Engineer: The target is a bacterial L-rhamnose mutarotase: MERVASIMYLYPGNKEEYKKRHDELWPEMKEALKAHGAANYSIFLDEKTDTLFAYVEVEDKAIYDKIAETEICQKWWKYMAPIMKSNPNNSPVAVDLKEVFYLA

The starting binder is: NELLEAFMEKVENLQIAIQLLRKGAQKEAKEALKGMSGRERRRYRREARRQVRADVQEIKEWEVEQMQLLIEEAEEPDPELLEMIERTIEQLMQ

A model of the two together, with the target as the first chain:
């Protein structure tokens, strides 16, 4: 399992909407995440800066990254794009974080 | 046309983002104003309006930047379409 962490950027005033959409995560999107080897997926919000911190454990990063090619992920991105900073293709703007400490 | 479709999607995203931000600000104000004096309410509303204007401007700047990237990435875009896009961007930024 690889540990992957990243930062994303929520638009101001959308913390409740962001939580609601994830509480109501589409079953197909959940299945796509699992099919691409994701587990222990948590997203944290710094409410002062509207900064999202995502953490996920993946079996293989290269396989996980292929989720971007699925129709369901592209639909999910399009759905989420109005409430967060997004690239032209609707994927969320994301910054990968380097792991600097791990304690099992 | 791929450029036109992507551009219109960004315009729609911007409109939705502003609508959701204002709706969220209204919900926060309704809750926060409970128990405040008239002076406290007036101060809160003034500060909230400033923050909403700043937040709207931040969203506009990001989305317009993404619209400009769409133009830069396009292969030989129709000049009339480019002119329409640039005018729309100007209207969005006022």
């Amino acid at each position: 399992m690889e540990r992957v962490a990243s930062i994303m950027y929520l638009y101001p005033g959308n913390k409740e909407e962001y939580k609601k959409r994830h509480d109501e995560l589409w079953p197909e999107m959940k299945e796509a995440l699992k099919a691409h080897g994701a587990a222990n997926y948590s997203i944290f919000l710094d409410e002062k800066t509207d900064t999202l911190f995502a953490y996920v454990e993946v079996e293989d990063k290269a396989i996980y990254d292929k989720i971007a090619e699925t129709e369901i992920c592209q639909k999910w991105w399009k759905y989420m794009a109005p409430i967060m900073k997004s690239n032209p293709n609707n994927s969320p703007v994301a910054v990968d974080l380097k792991e600097v400490f791990y304690l099992a | 046309n791929e450029l036109l479709e992507a551009f219109m999607e960004k315009v729609e995203n911007l409109q939705i983002a502003i609508q959701l931000l204002r709706k969220g600000a209204q919900k926060e104000a309704k809750e926060a104003l409970k128990g405040m004096s008239g002076r406290e309410r007036r101060r809160y509303r003034r500060e909230a309006r400033r923050q909403v204007r700043a937040d709207v401007q931040e969203i506009k700047e990001w989305e317009v930047e993404q619209m400009q990237l769409l133009i830069e990435e396009a292969e030989e875009p129709d000049p009339e379409l480019l002119e329409m896009i640039e005018r729309t961007i100007e209207q969005l930024m006022q």

Analyst: All structures and binding effects here are computed rather than measured.

Engineer: Is binding stronger or weaker with I16L/Q66L?

Analyst: Weaker, by prediction. Binder I16, on helix 1, rests against target P82, while Q66, on helix 2, grazes target S86, N87 and P88. The mutant has no reliable docking position, so neither mutation can be singled out.

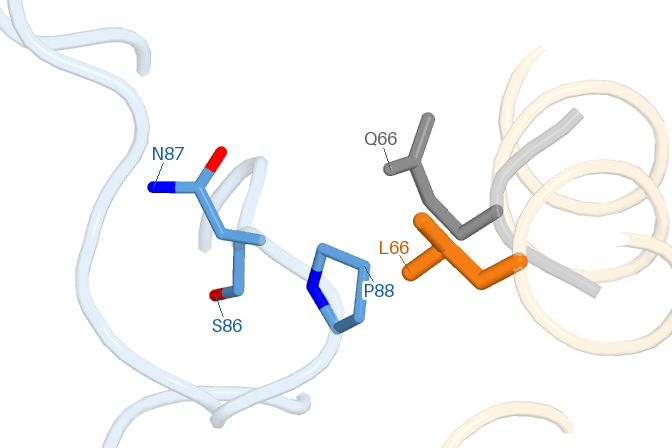
Q66L near target S86, N87 and P88, with the old side chain gray, the new one orange and target residues blue. In every panel, a dashed line is a polar contact in that particular model; the text counts only contacts that most of the models share.

Engineer: Does E9K/N13R bind more tightly than the baseline?

Analyst: No, predicted binding is weaker. On helix 1, E9 forms a salt bridge with target K78 and a hydrogen bond to target N90, and N13 lies against target P82. A lysine facing K78 could turn attraction into repulsion, though the mutant's placement is uncertain.

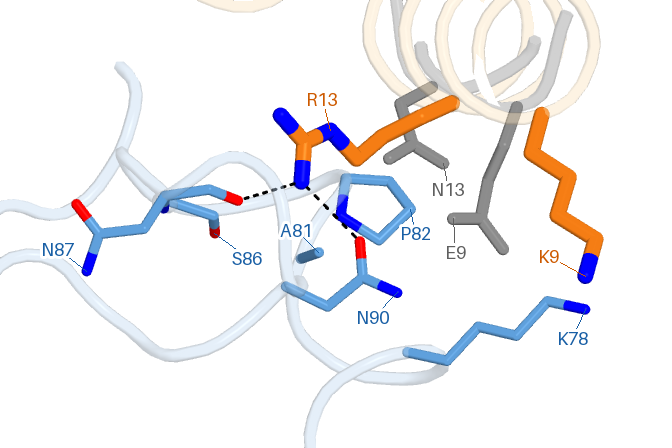
E9K/N13R with target K78, A81, P82 and N90.

Engineer: Does binding get worse or better with K10L/L21W?

Analyst: Much worse, most likely. On helix 1, K10 hydrogen-bonds to the backbone of target N87, and L21 contacts target P12. Leucine cannot make that bond, and tryptophan may crowd the P12 loop, but there is no dependable modelled arrangement to confirm either explanation.

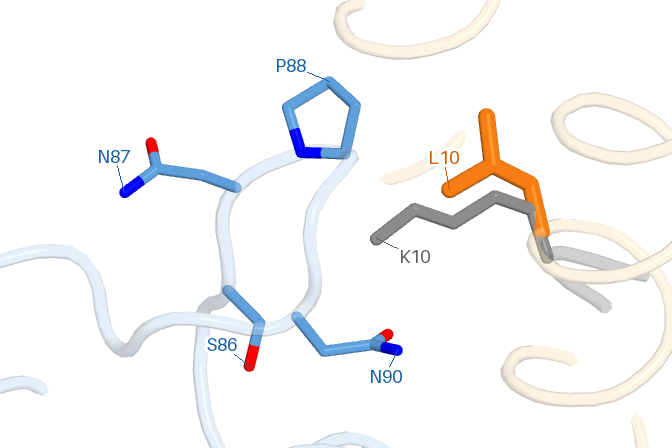
K10L beside target S86, N87, P88 and N90.

Engineer: Would dropping N13E/E63P mean missing a better binder?

Analyst: No, binding is expected to decline, and the docking becomes unclear. Position 13 gains a charge beside target P82. Proline cannot reproduce E63's hydrogen bond to target Y11 and may also distort helix 2.

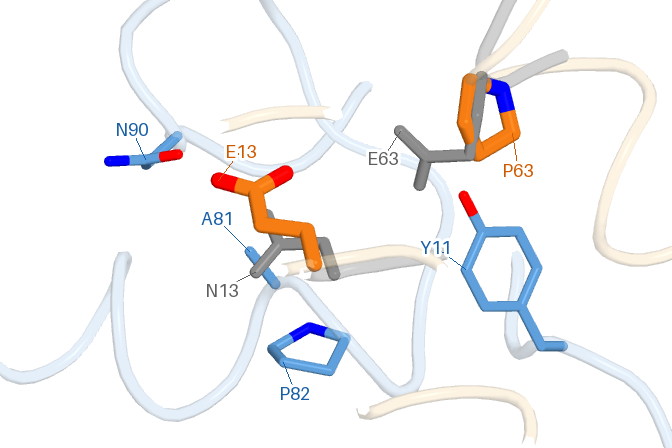
N13E/E63P with target Y11, A81, P82 and N90.

Engineer: Which word fits I59T, stronger or weaker?

Analyst: Weaker, in the prediction, with no settled placement. I59 on helix 2 packs against target Y11. Threonine is smaller and more polar, so I infer that the tyrosine ring prefers a substantial hydrophobic partner here.

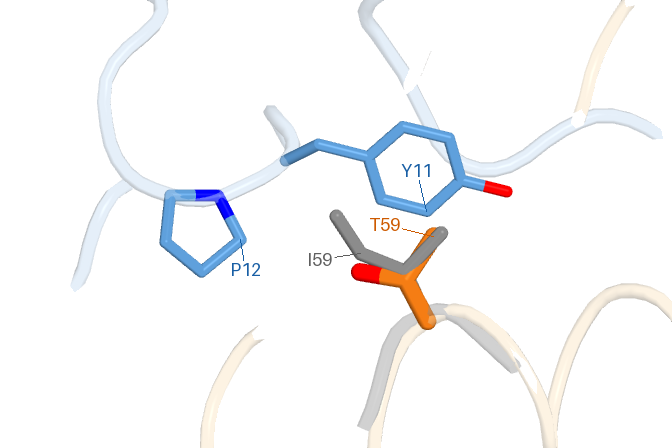
I59T beside target Y11 and P12.

Engineer: Is E9Y/L70H a tighter binder than the baseline?

Analyst: No, it is predicted to be far weaker. Tyrosine lacks the charge that pairs E9 with target K78, and histidine puts a polar ring where L70, on helix 2, meets target P88. Either could matter, and the mutant cannot be positioned with confidence.

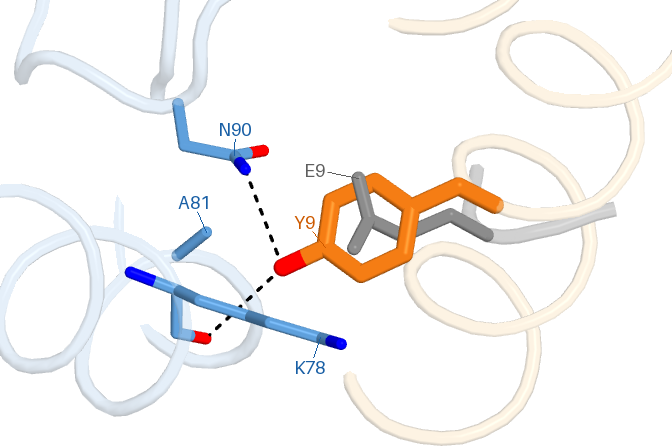
E9Y near target K78, A81 and N90.

Engineer: Is E9V/A17L worse or better for binding?

Analyst: Probably far worse, again without a trustworthy docking. Valine can form neither the salt bridge to target K78 nor the hydrogen bond to target N90. A17 on helix 1 touches target Y11 with just a methyl group, so leucine may not fit.

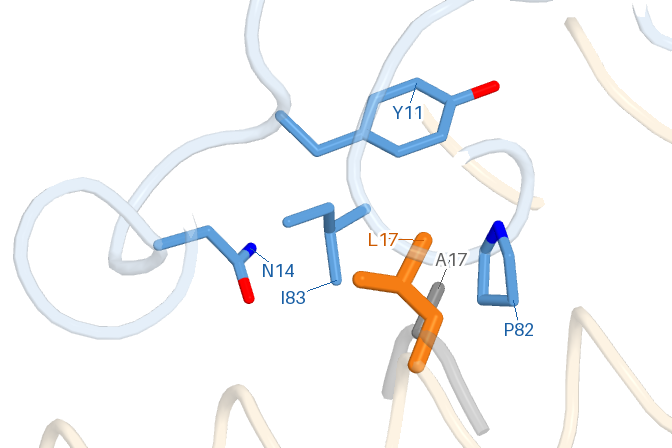
A17L among target Y11, N14, P82 and I83.

Engineer: I'm tempted to drop A17Q/I59V. Would I lose a better binder?

Analyst: No, computed binding declines. Both original residues contact target Y11, and the mutations lengthen one side chain while shortening the other. That may spoil the fit around the ring, although the new contacts are uncertain.

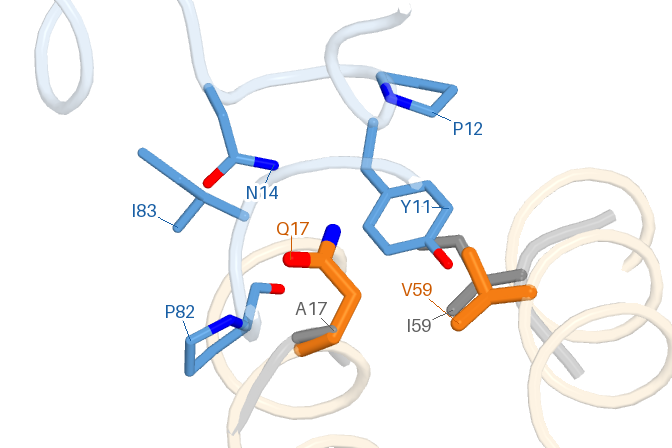
A17Q/I59V with target Y11, P12, N14 and P82.

Engineer: Stronger or weaker for I16T/A17L?

Analyst: Far weaker, as modelled, with no clear placement. Threonine offers target P82 less hydrophobic surface than I16 does. Every enlargement of A17 has now accompanied a decline, suggesting little room beside target Y11, though none comes alone.

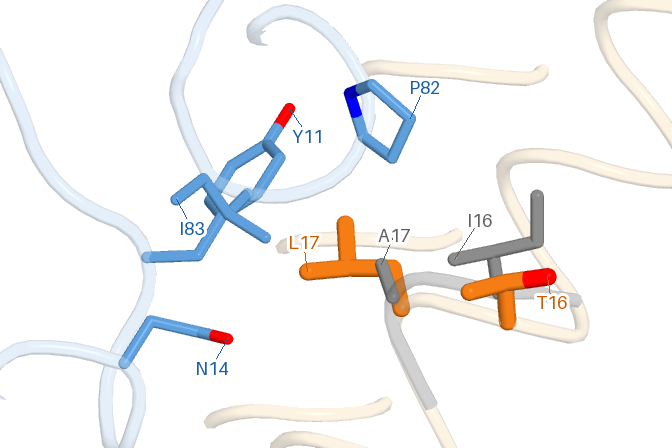
I16T/A17L with target Y11, N14, P82 and I83.

Engineer: Does L70F bind more tightly than the baseline?

Analyst: No, expected binding is weaker. Phenylalanine still touches target P88, but binder L69 loses its contact with that proline. Binder K10 and W62 also lose hydrogen bonds to the backbone of target N87 and S86, respectively. The larger ring may shift the binder against this loop.

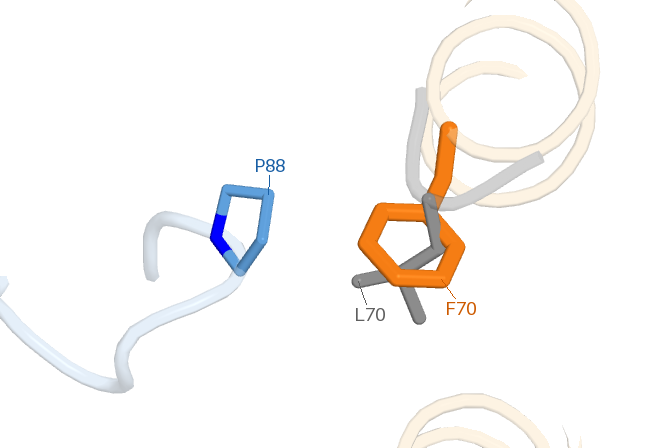
L70F beside target P88.

Engineer: Do things get worse or better with L21V/I59A?

Analyst: Worse, most likely. V21 only brushes target P12, which leucine packed against, while A59 still reaches target Y11. Binder E58 gains a salt bridge with target K85, but L70 loses target P88. The new charge pair apparently does not offset the thinner packing.

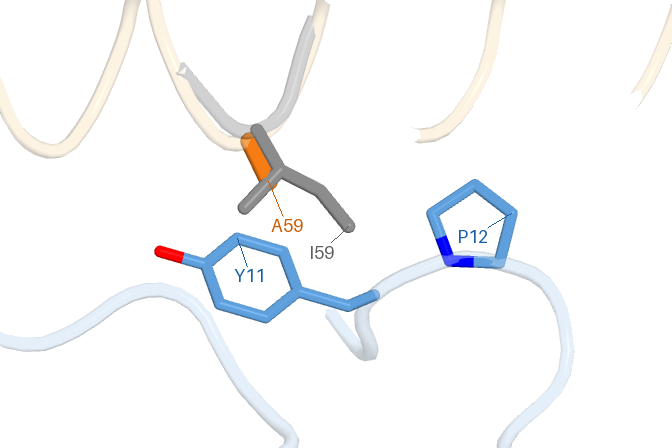
I59A beside target Y11 and P12.

Engineer: Would leaving out L21T mean missing a better binder?

Analyst: Yes, predicted binding improves, and it becomes the baseline. Where leucine simply packed against target P12, threonine hydrogen-bonds to that residue's backbone and to target N14. Threonine is about valine's size, so its hydroxyl is the likely advantage. Elsewhere, binder Q66 gains packing against target P88, while K10 loses its bond to target N87.

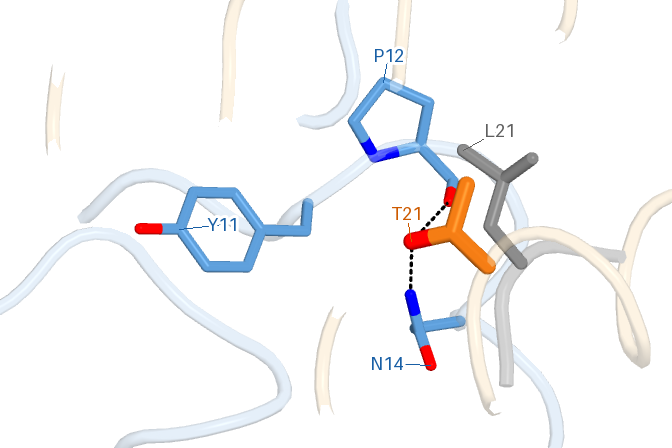
L21T near target Y11, P12 and N14.

Engineer: On that baseline, is L69I/L70I stronger or weaker?

Analyst: Stronger, by prediction, so both mutations carry forward. These helix 2 positions contact target P88 before and after. Binder K10 regains its bond to the target N87 backbone, while T21 loses its bond to target N14. Isoleucine branches closer to the backbone and may fit the proline better, but the contacts do not show which mutation helps.

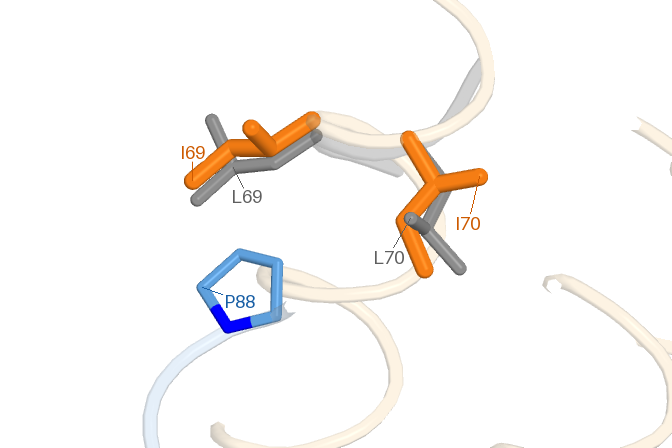
L69I/L70I beside target P88.

Engineer: Does K10S/K27V bind more tightly than this baseline?

Analyst: No, computed binding is far weaker. On helix 1, K10 bonds to the target N87 backbone and K27 grazes target E16, but neither replacement holds a lasting contact. Binder N13 also loses packing against target A81 and P82, and W62 against target S86, despite new hydrogen bonds from N13 to target N90 and T21 to target N14. The lysines' reach or charge may be needed.

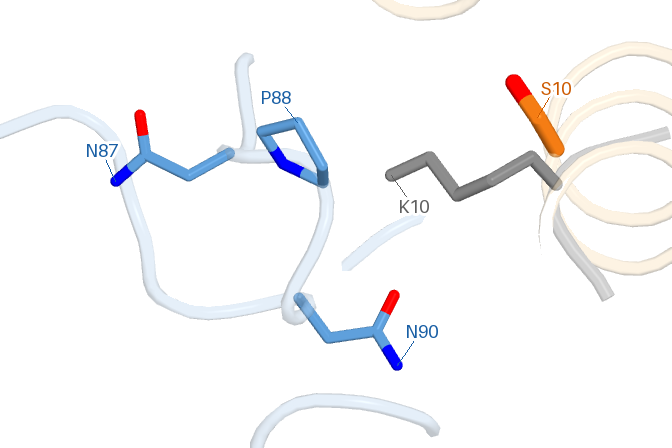
K10S near target N87, P88 and N90.

Engineer: Is binding worse or better with L20T/E63V?

Analyst: Most likely neither, so the baseline stays. L20 on helix 1 hardly touches the target, whereas T20 hydrogen-bonds to target N14. V63 gives up the bond to target Y11. Binder K10 adds hydrogen bonds to target P88 and N90, while N13 and A17 lose some packing. The gains and losses may cancel.

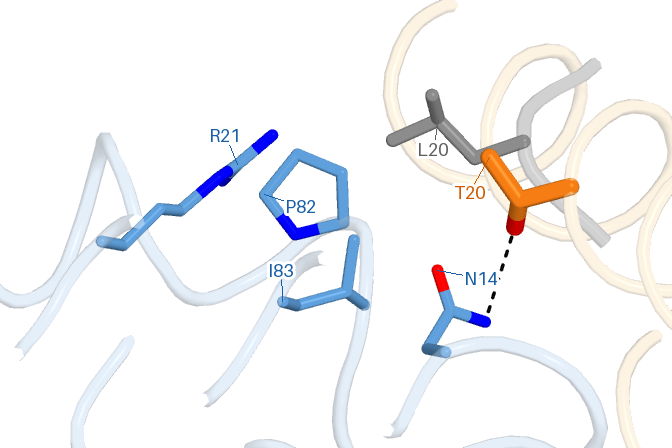
L20T among target N14, R21, P82 and I83.

Engineer: If I drop E9D/W62F, do I miss a better binder?

Analyst: Yes, keep it, as modelled binding improves and it becomes the baseline. The shorter D9 retains the salt bridge with target K78, but loses the packing there and the bond to target N90. F62 on helix 2 still packs against target K85 and V93, but gives up tryptophan's contacts with target S86. Binder K10 now hydrogen-bonds to both the backbone and side chain of S86, perhaps compensating, while Q66 loses target P88. Neither mutation can take the credit alone.

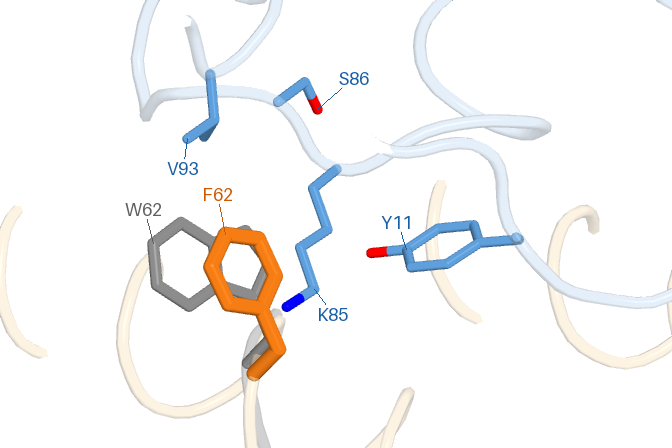
E9D/W62F shown at position 62, with target Y11, K85, S86 and V93.

Engineer: Which design is best overall?

Analyst: The one carrying E9D/L21T/W62F/L69I/L70I, which has a confidently modelled interface and is predicted to bind far better than the start: NELLEAFMDKVENLQIAIQLTRKGAQKEAKEALKGMSGRERRRYRREARRQVRADVQEIKEFEVEQMQIIIEEAEEPDPELLEMIERTIEQLMQ

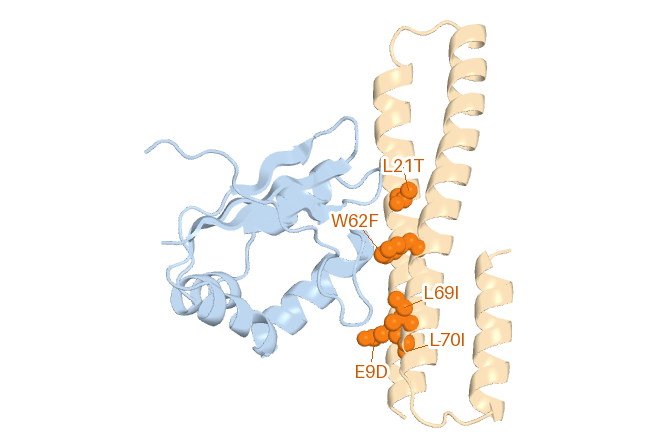
The whole final complex, with the target pale blue, the binder pale orange and side chains that differ from the start as orange spheres.

Engineer: What does this target want from a binder?

Analyst: The predictions favor close hydrophobic packing around its prolines and Y11, with polar groups reaching its loops. On helix 1, that means an acid at 9 for target K78, a lysine at 10 for target S86 and N87, and a small hydroxyl side chain at 21 for the target P12 backbone. Binder N13, I16 and a small A17 cover target P82, and K27 pairs with target E16.

On helix 2, they favor isoleucine at 59 against target Y11, an aromatic ring at 62 against target K85 and V93, and isoleucines at 69 and 70 around target P88. Binder D55 rests against target P12. E63 bonds to target Y11, but appears replaceable by valine when T20 is present.

The clearest things to avoid are threonine at 59 and phenylalanine at 70, each predicted to weaken binding alone. Paired mutations also caution against losing the acid at 9 or the lysine at 10, enlarging 17, placing tryptophan at 21, or putting proline into helix 2.